# A helical minibinder on a DUF7000 family protein

The surface covered in this study combines β-strands, neighboring loops and a helix of a DUF7000 family protein from Thomasclavelia spiroformis. A 93-residue minibinder lies across it. All structures and binding effects are computed rather than measured, and may be mistaken.

Target sequence: MSCTGNISFGYLDYTYFSFFNTFLRDQKLRFGVVLNHRKMQIELWLMGQNANVQKKYLEILKNSKWNSDRNKMPRYSVLEVVLENQIDFNNKKRMIENIITQALSLSQEIQQYLKRVE

Starting binder: SEEKLKRLLKAMSNALSKFLDLFLVARKSGSDEAFLKITRAIQKAIKAQAAEEEAEDDDDDDDAVDFEKFSQAFESVVERFLERFGDNDDDDQ

This is the structural model for those sequences.
Amino acid sequence: MSCTGNISFGYLDYTYFSFFNTFLRDQKLRFGVVLNHRKMQIELWLMGQNANVQKKYLEILKNSKWNSDRNKMPRYSVLEVVLENQIDFNNKKRMIENIITQALSLSQEIQQYLKRVE
Amino acid sequence: SEEKLKRLLKAMSNALSKFLDLFLVARKSGSDEAFLKITRAIQKAIKAQAAEEEAEDDDDDDDAVDFEKFSQAFESVVERFLERFGDNDDDDQ
């Protein structure tokens, strides 16, 4: 069961809202749906509550399919996936539905991976 | 549980709609510098409105703002931005 987060302003290039459940809260993690202002795209992030959690999960996820090509450690997240990079102003509702569907589907897949690595 | 899922989906949809409106404003600005100024002003205004609420509960993440209050602040800021920055703007003072 997912919990509703609030809108967060993060850093100057990002605006996001977060969501999580009991499993993620116990791991001190949350997902965020992120507007990347500089790239003008919508992303899904997994974020740690603090620097120690960040470091731990970067190590756990470094060989995962989402992070395996990454040359640079993310600064504020432990995982980043692009959900939409071509904004279609004529089909907002359809695009929003697709973004939400992808975010929830990916979040389940990522959580299953984390449960396997314990 | 079904009601909680419906509320989550509605909140995500409303927030995403505002994200796309911000993207449209940024596209109309026509320059990276103007876009960054608009984005910073919106974030600053929304954060200022959220700061009125930080003197409460033991939740330490002070960046968070309720979706409904975000929506109200967002609409006000975007309207003012469209009036000021509806065409190109080089204000970098």

Each variant is compared with the parent sequence, the best design so far, and its mutations are kept only if it ranks higher. Binder residues are spelled out (leucine 8), while target residues are abbreviated (Phe17).

## 1. Positions 8, 40 and 47

Mutating leucine 8 to glutamate, arginine 40 to alanine and lysine 47 to histidine is computed to be unfavorable. In the parent, leucine grazes Ser2 and Cys3, arginine rests against Leu12, and lysine has no consistent partner. The variant cannot be placed reliably, leaving the cause open.

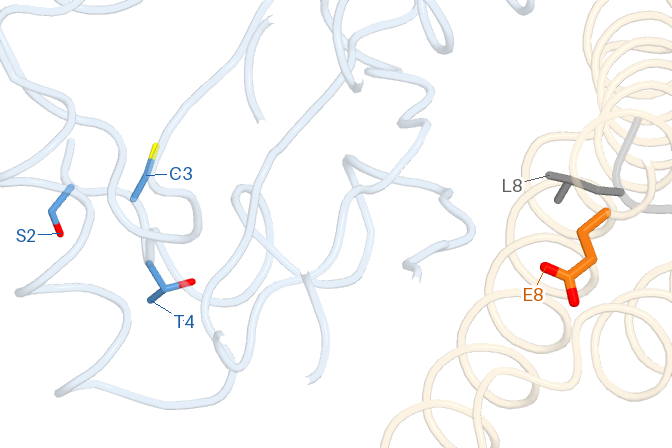
Leucine 8 to glutamate near Ser2, Cys3 and Thr4, with the old side chain gray, the new one orange and target residues blue. Throughout, dashed lines are the polar contacts of just the one model drawn; the text follows the consensus of the predictions, so the two can differ.

## 2. Positions 23 and 43

With phenylalanine 23 to leucine and glutamine 43 to asparagine, predicted affinity is essentially unchanged. The parent's ring lies against hydrophobic Met40, Ile87 and Phe89, while glutamine skims the region around Tyr14. The shorter replacements have no dependable modelled position.

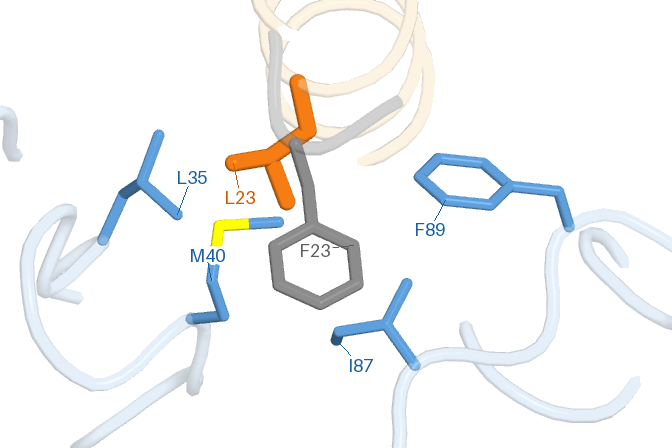
Phenylalanine 23 to leucine beside Leu35, Met40, Ile87 and Phe89.

## 3. Positions 19, 20 and 61

The predicted effect of phenylalanine 19 to isoleucine, leucine 20 to valine and aspartate 61 to phenylalanine is neutral. The binder shifts, with isoleucine retaining Thr15 through Phe17 and Leu35, and valine trading Ile87 and Ile96 for Phe89. The new phenylalanine only brushes Thr4. Smaller hydrophobic groups appear tolerable along the first helix here.

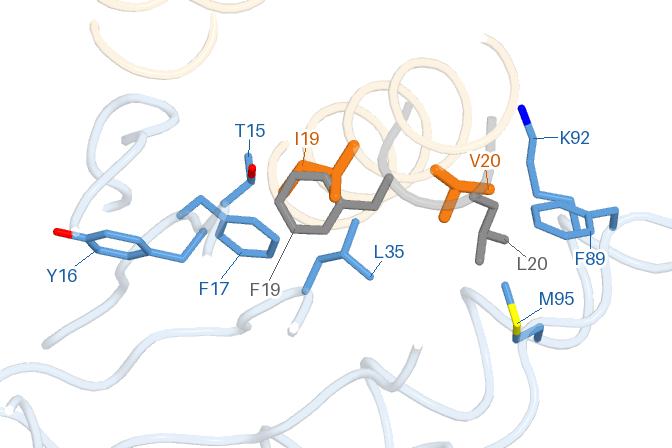
Phenylalanine 19 to isoleucine and leucine 20 to valine, with Thr15, Phe17, Leu35, Phe89 and Met95.

## 4. Positions 46 and 50

Isoleucine 46 to threonine and alanine 50 to glutamate leave predicted affinity about level. In the parent's second helix, isoleucine contacts Phe9 and alanine has no regular partner. The variant's placement is too uncertain to assign contacts to either polar replacement.

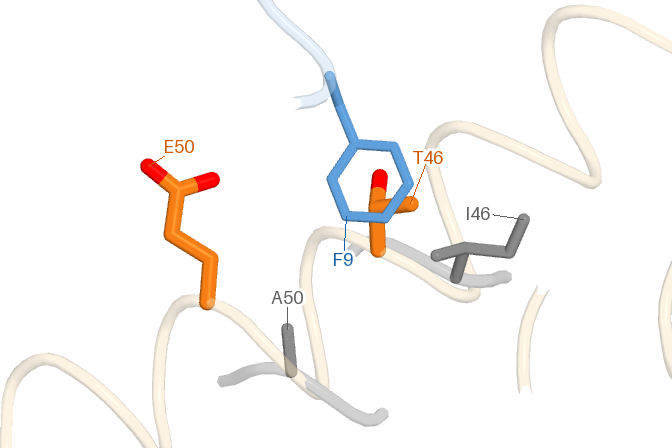
Isoleucine 46 to threonine and alanine 50 to glutamate, overlaid on the parent's pose near Phe9.

## 5. Positions 9, 50 and 66

The modelled interface improves with leucine 9 to arginine, alanine 50 to glutamate and aspartate 66 to methionine. As the binder shifts, arginine lies along Ile100 and Leu104, which leucine scarcely reached, and hydrogen-bonds to Thr101. Its long stem and polar tip suit this mixed surface. Glutamate gains a hydrogen bond to Ser18 and a salt bridge with Arg30, while methionine meets Phe20. Any could contribute, and all three are carried forward.

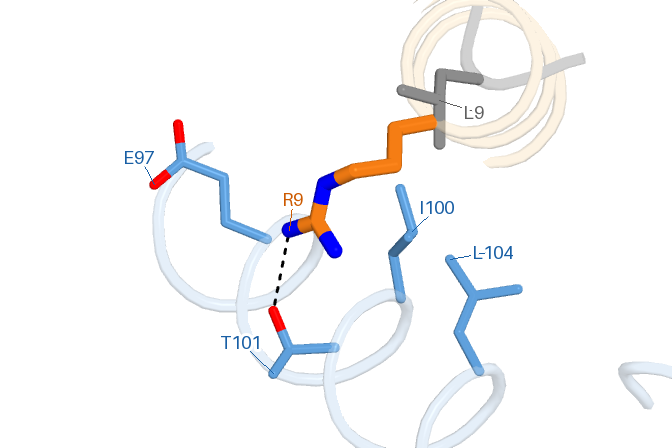
Leucine 9 to arginine beside Glu97, Ile100, Thr101 and Leu104.

## 6. Positions 35, 36 and 53

Phenylalanine 35 to methionine, leucine 36 to methionine and glutamate 53 to proline are computed to be neutral. The flexible methionines preserve the contacts with His37 and Leu12, respectively, and proline gives up only a glancing approach to Phe20.

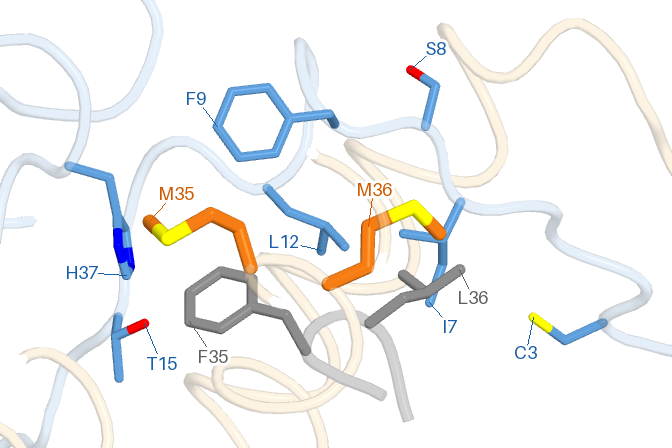
Phenylalanine 35 and leucine 36, each to methionine, near Leu12, Thr15 and His37.

## 7. Positions 20 and 40

Predicted affinity holds steady with leucine 20 to isoleucine and arginine 40 to lysine. Isoleucine adds Ile87, Phe89 and Met95 to leucine's contacts with Lys92 and Ile96, without evident benefit. Neither basic side chain at position 40 engages the target consistently.

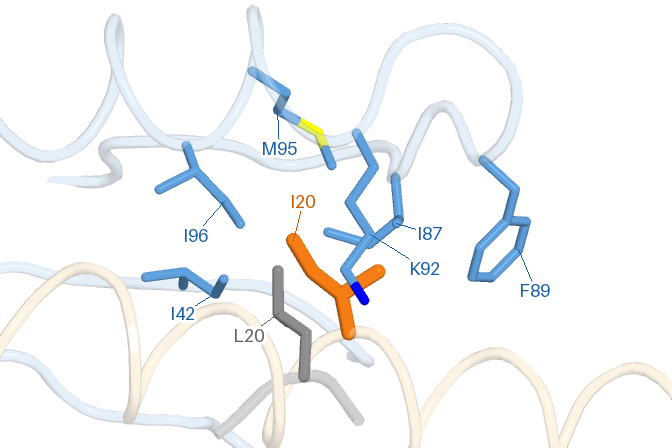
Leucine 20 to isoleucine among Ile87, Phe89, Lys92, Met95 and Ile96.

## 8. Positions 16, 35 and 36

Combining leucine 16 to methionine, phenylalanine 35 to aspartate and leucine 36 to isoleucine lowers predicted affinity. The parent's leucine 16 nestles among Phe17, Ile96, Ile99 and Ile100, with the other two positions against His37 and Leu12. Exchanging a ring for a small charged group may cost packing, but no reliable placement emerges to confirm this.

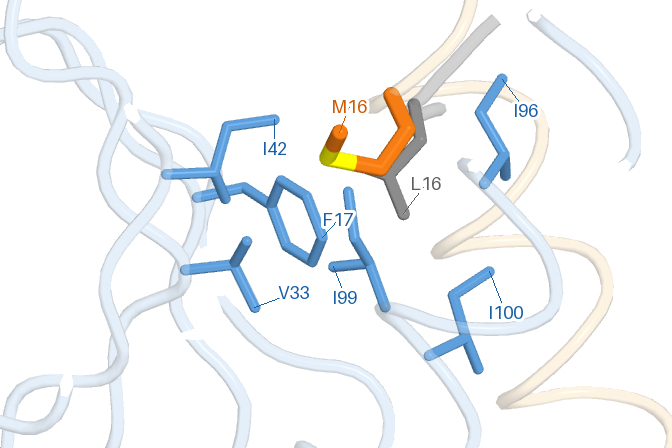
Leucine 16 to methionine among Phe17, Val33, Ile96, Ile99 and Ile100.

## 9. Positions 43 and 46

Glutamine 43 to asparagine together with isoleucine 46 to threonine has a positive predicted effect. The old side chains merely skirt the target strand. Asparagine now hydrogen-bonds to the backbone of Tyr14 and Tyr16, and threonine to that of Tyr16, suggesting that short polar groups fit this exposed backbone. Both are kept. Each appeared earlier in a neutral variant, so their pairing or the altered parent may matter.

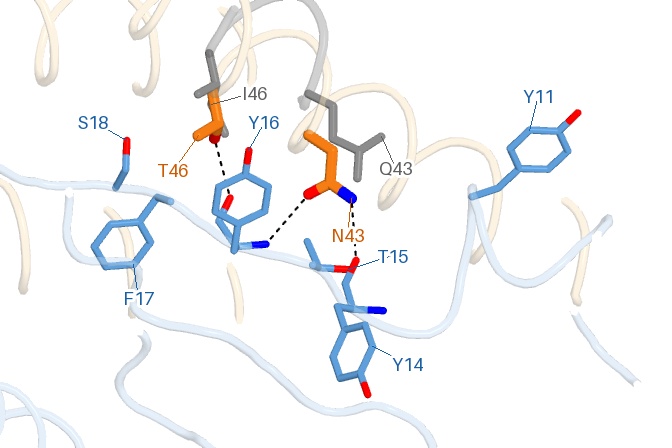
Glutamine 43 to asparagine and isoleucine 46 to threonine along Tyr11 and Tyr14 through Ser18.

## 10. Positions 23, 47 and 63

The modelled interface is no better or worse with phenylalanine 23 to leucine, lysine 47 to alanine and aspartate 63 to asparagine. Leucine exchanges His37 for Ile87 and Phe89, and alanine loses a faint contact with Tyr16. In the binder's loop, asparagine moves from Asn21 to bond with the Phe20 backbone. Lost hydrogen bonds to Thr15 and Tyr16 may offset these gains.

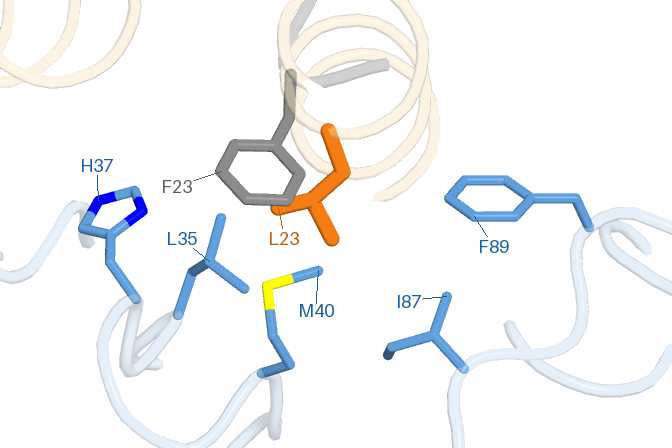
Phenylalanine 23 to leucine with Leu35, His37, Met40, Ile87 and Phe89.

## 11. Positions 16, 53 and 58

Leucine 16 to tryptophan, glutamate 53 to lysine and aspartate 58 to glutamate make little predicted difference. Tryptophan keeps Phe17 and Ile96 and reaches Val33 and Ile42 instead of Ile99, so this hydrophobic site seems to accommodate bulk. Position 53 swaps a hydrogen bond with Arg25 for one with the Phe20 backbone, and position 58 stays peripheral.

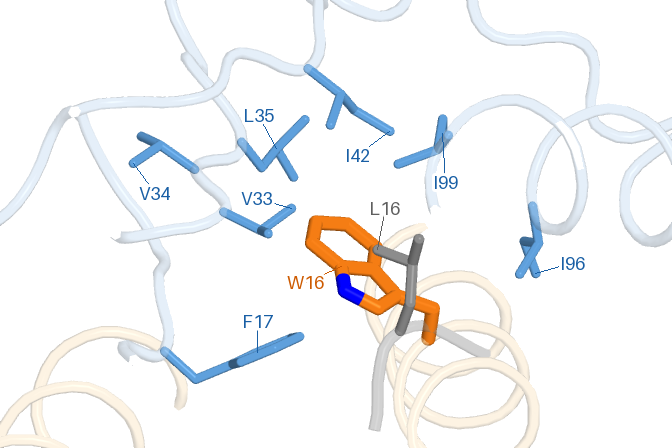
Leucine 16 to tryptophan among Phe17, Val33, Ile42, Ile96 and Ile99.

## 12. Positions 8, 24 and 50

Predicted affinity is lower with leucine 8 to phenylalanine, leucine 24 to isoleucine and glutamate 50 to aspartate. Isoleucine retains Phe89, and aspartate keeps its bonds to Ser18 and Arg30, though with less packing against the serine. The new ring settles against Phe19 and Leu104 while methionine 12 loses Leu104. Competition for that surface is possible, but the contacts identify no clear cause.

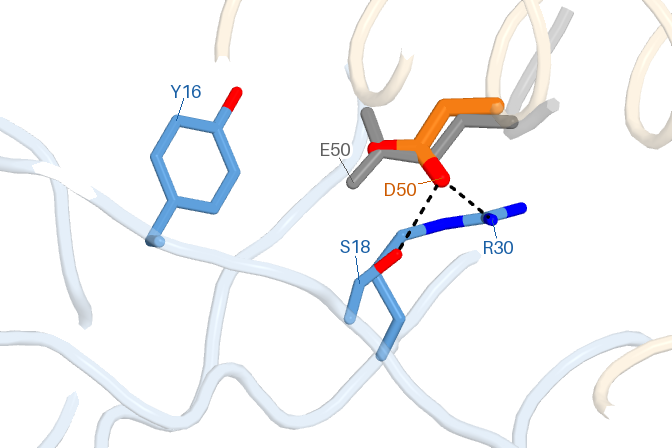
Glutamate 50 to aspartate beside Tyr16, Ser18 and Arg30.

## 13. Positions 15, 19 and 24

Alanine 15 to isoleucine, phenylalanine 19 to glutamine and leucine 24 to arginine are computed to be favorable. Isoleucine offers Phe17 a larger hydrophobic partner, and arginine maintains contact with Phe89. Glutamine replaces the ring's packing against Thr15 and Leu35 with a hydrogen bond to the Tyr16 backbone, which asparagine 43 relinquishes. A polar group may suit this strand, although the contributions are inseparable. All three enter the parent sequence.

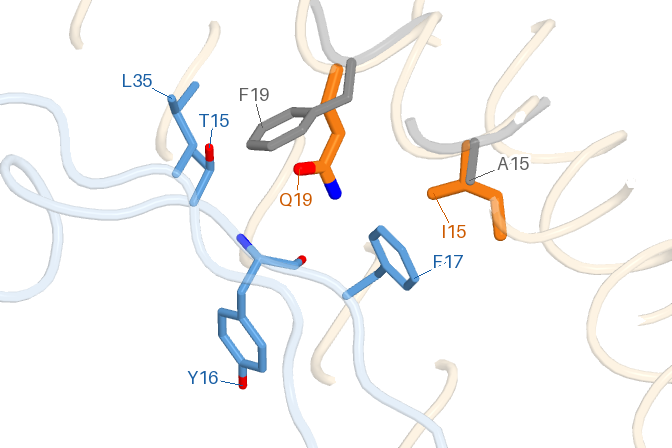
Phenylalanine 19 to glutamine and alanine 15 to isoleucine, with Thr15, Tyr16, Phe17 and Leu35.

## 14. Positions 58 and 67

With aspartate 58 to glycine and phenylalanine 67 to leucine, the modelled interface improves. Position 58 remains marginally near Arg25, and leucine in the third helix touches Phe17, Ser18 and Phe19 more lightly than the ring did. The contacts do not explain the gain. Both mutations are retained.

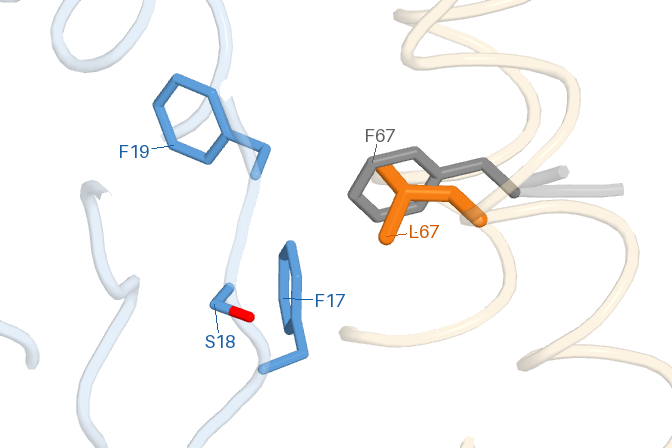
Phenylalanine 67 to leucine beside Phe17, Ser18 and Phe19.

## 15. Positions 12, 20 and 42

The predicted effect of methionine 12 to lysine, leucine 20 to phenylalanine and isoleucine 42 to leucine is strongly negative. In the parent, methionine sits among Phe17, Phe19, Ile100 and Leu104, leucine 20 fits between Leu35, Ile87, Phe89 and Ile96, and isoleucine meets Thr15. A buried charge or a crowded ring could be responsible, but the variant's uncertain placement leaves both as conjecture.

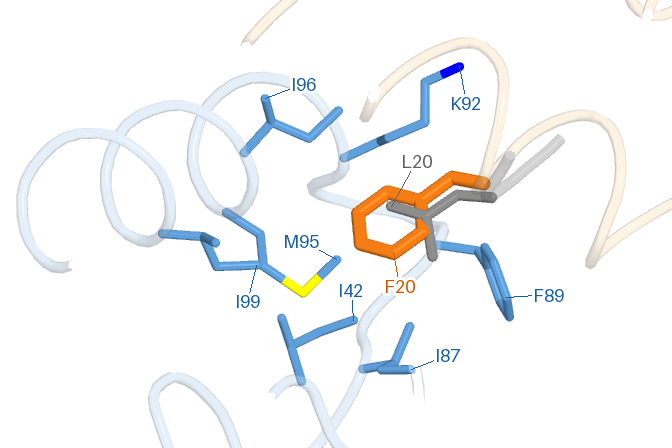
Leucine 20 to phenylalanine among Ile87, Phe89, Lys92, Met95 and Ile96.

## 16. Positions 19 and 21

The modelled interface deteriorates with glutamine 19 to leucine and aspartate 21 to glutamine. Leucine rests on Thr15 but cannot reproduce the hydrogen bond to Tyr16. Neutralizing position 21 removes the salt bridge with Lys92, and serine 17 also loses its bond to that lysine. Either polar site could account for the decline.

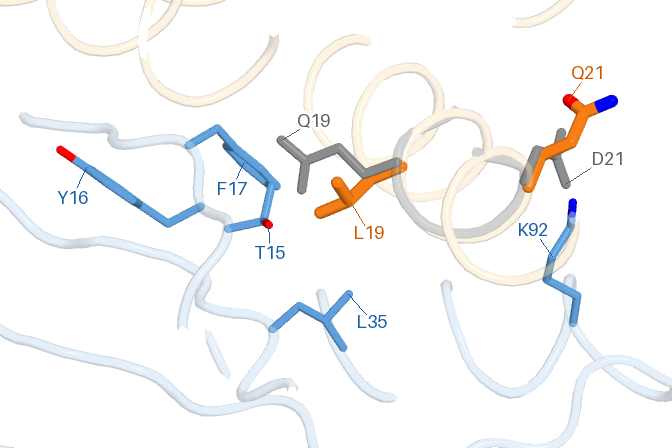
Glutamine 19 to leucine and aspartate 21 to glutamine, with Thr15, Tyr16, Leu35 and Lys92.

## 17. Positions 19, 59 and 63

Predicted affinity is higher with glutamine 19 to lysine, aspartate 59 to glycine and aspartate 63 to asparagine. Lysine leaves Tyr16 to bond with Thr15's side chain and backbone while lying against Leu35. Position 59 stays unengaged. Asparagine, whose amide can donate hydrogen bonds, exchanges the Asn21 backbone for that of Ser18 and Phe20. The same mutation appeared in neutral variant 10, so context may matter. All three are adopted.

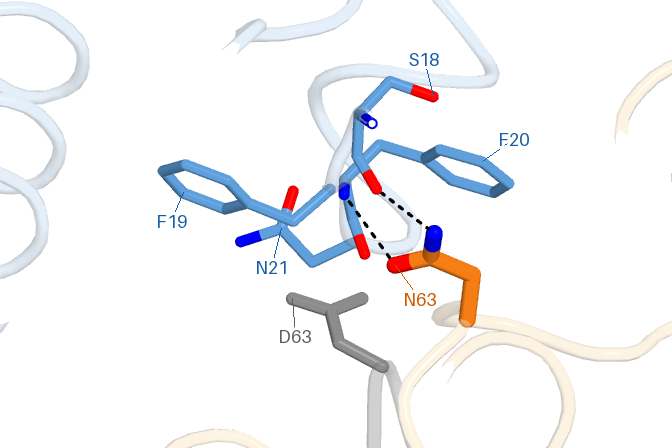
Aspartate 63 to asparagine along Ser18, Phe19, Phe20 and Asn21.

## What the target wants from a binder

Variant 17 is the best design overall, with a confidently modelled interface and a predicted ranking far above the start.

Final binder: SEEKLKRLRKAMSNILSKKLDLFRVARKSGSDEAFLKITRAINKATKAQEAEEEAEDGGDDDNAVMLEKFSQAFESVVERFLERFGDNDDDDQ

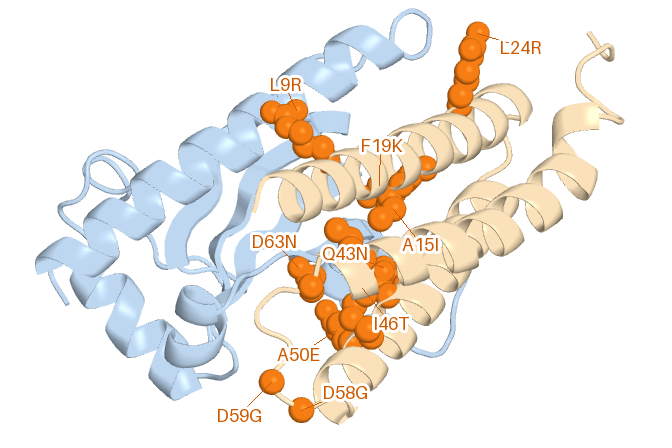
The final complex, with the target pale blue, the binder pale orange and side chains that differ from the start as orange spheres.

The predictions favor a hydrophobic first-helix face: methionine 12, isoleucine 15 and leucine 16 around the target's Phe17, an aliphatic residue at 20 against Phe89 and Ile96, and phenylalanine or leucine at 23 near Leu35. At its margins, they favor arginine 9 toward Thr101, serine 17 and aspartate 21 toward Lys92, and arginine 24 toward Phe89 and Asn90.

Along the target's strand and adjoining loop, they favor hydrogen-bonding side chains: lysine or glutamine at 19, asparagine at 43 and 63, threonine at 46, and glutamate at 50 opposite Arg30.

Changes to avoid include charge at 12 combined with an aromatic ring at 20, and removal of the polar bonds at 19 and 21 together. Because mutations always came in groups, these preferences remain inferences, and additional contacts alone do not assure higher predicted affinity.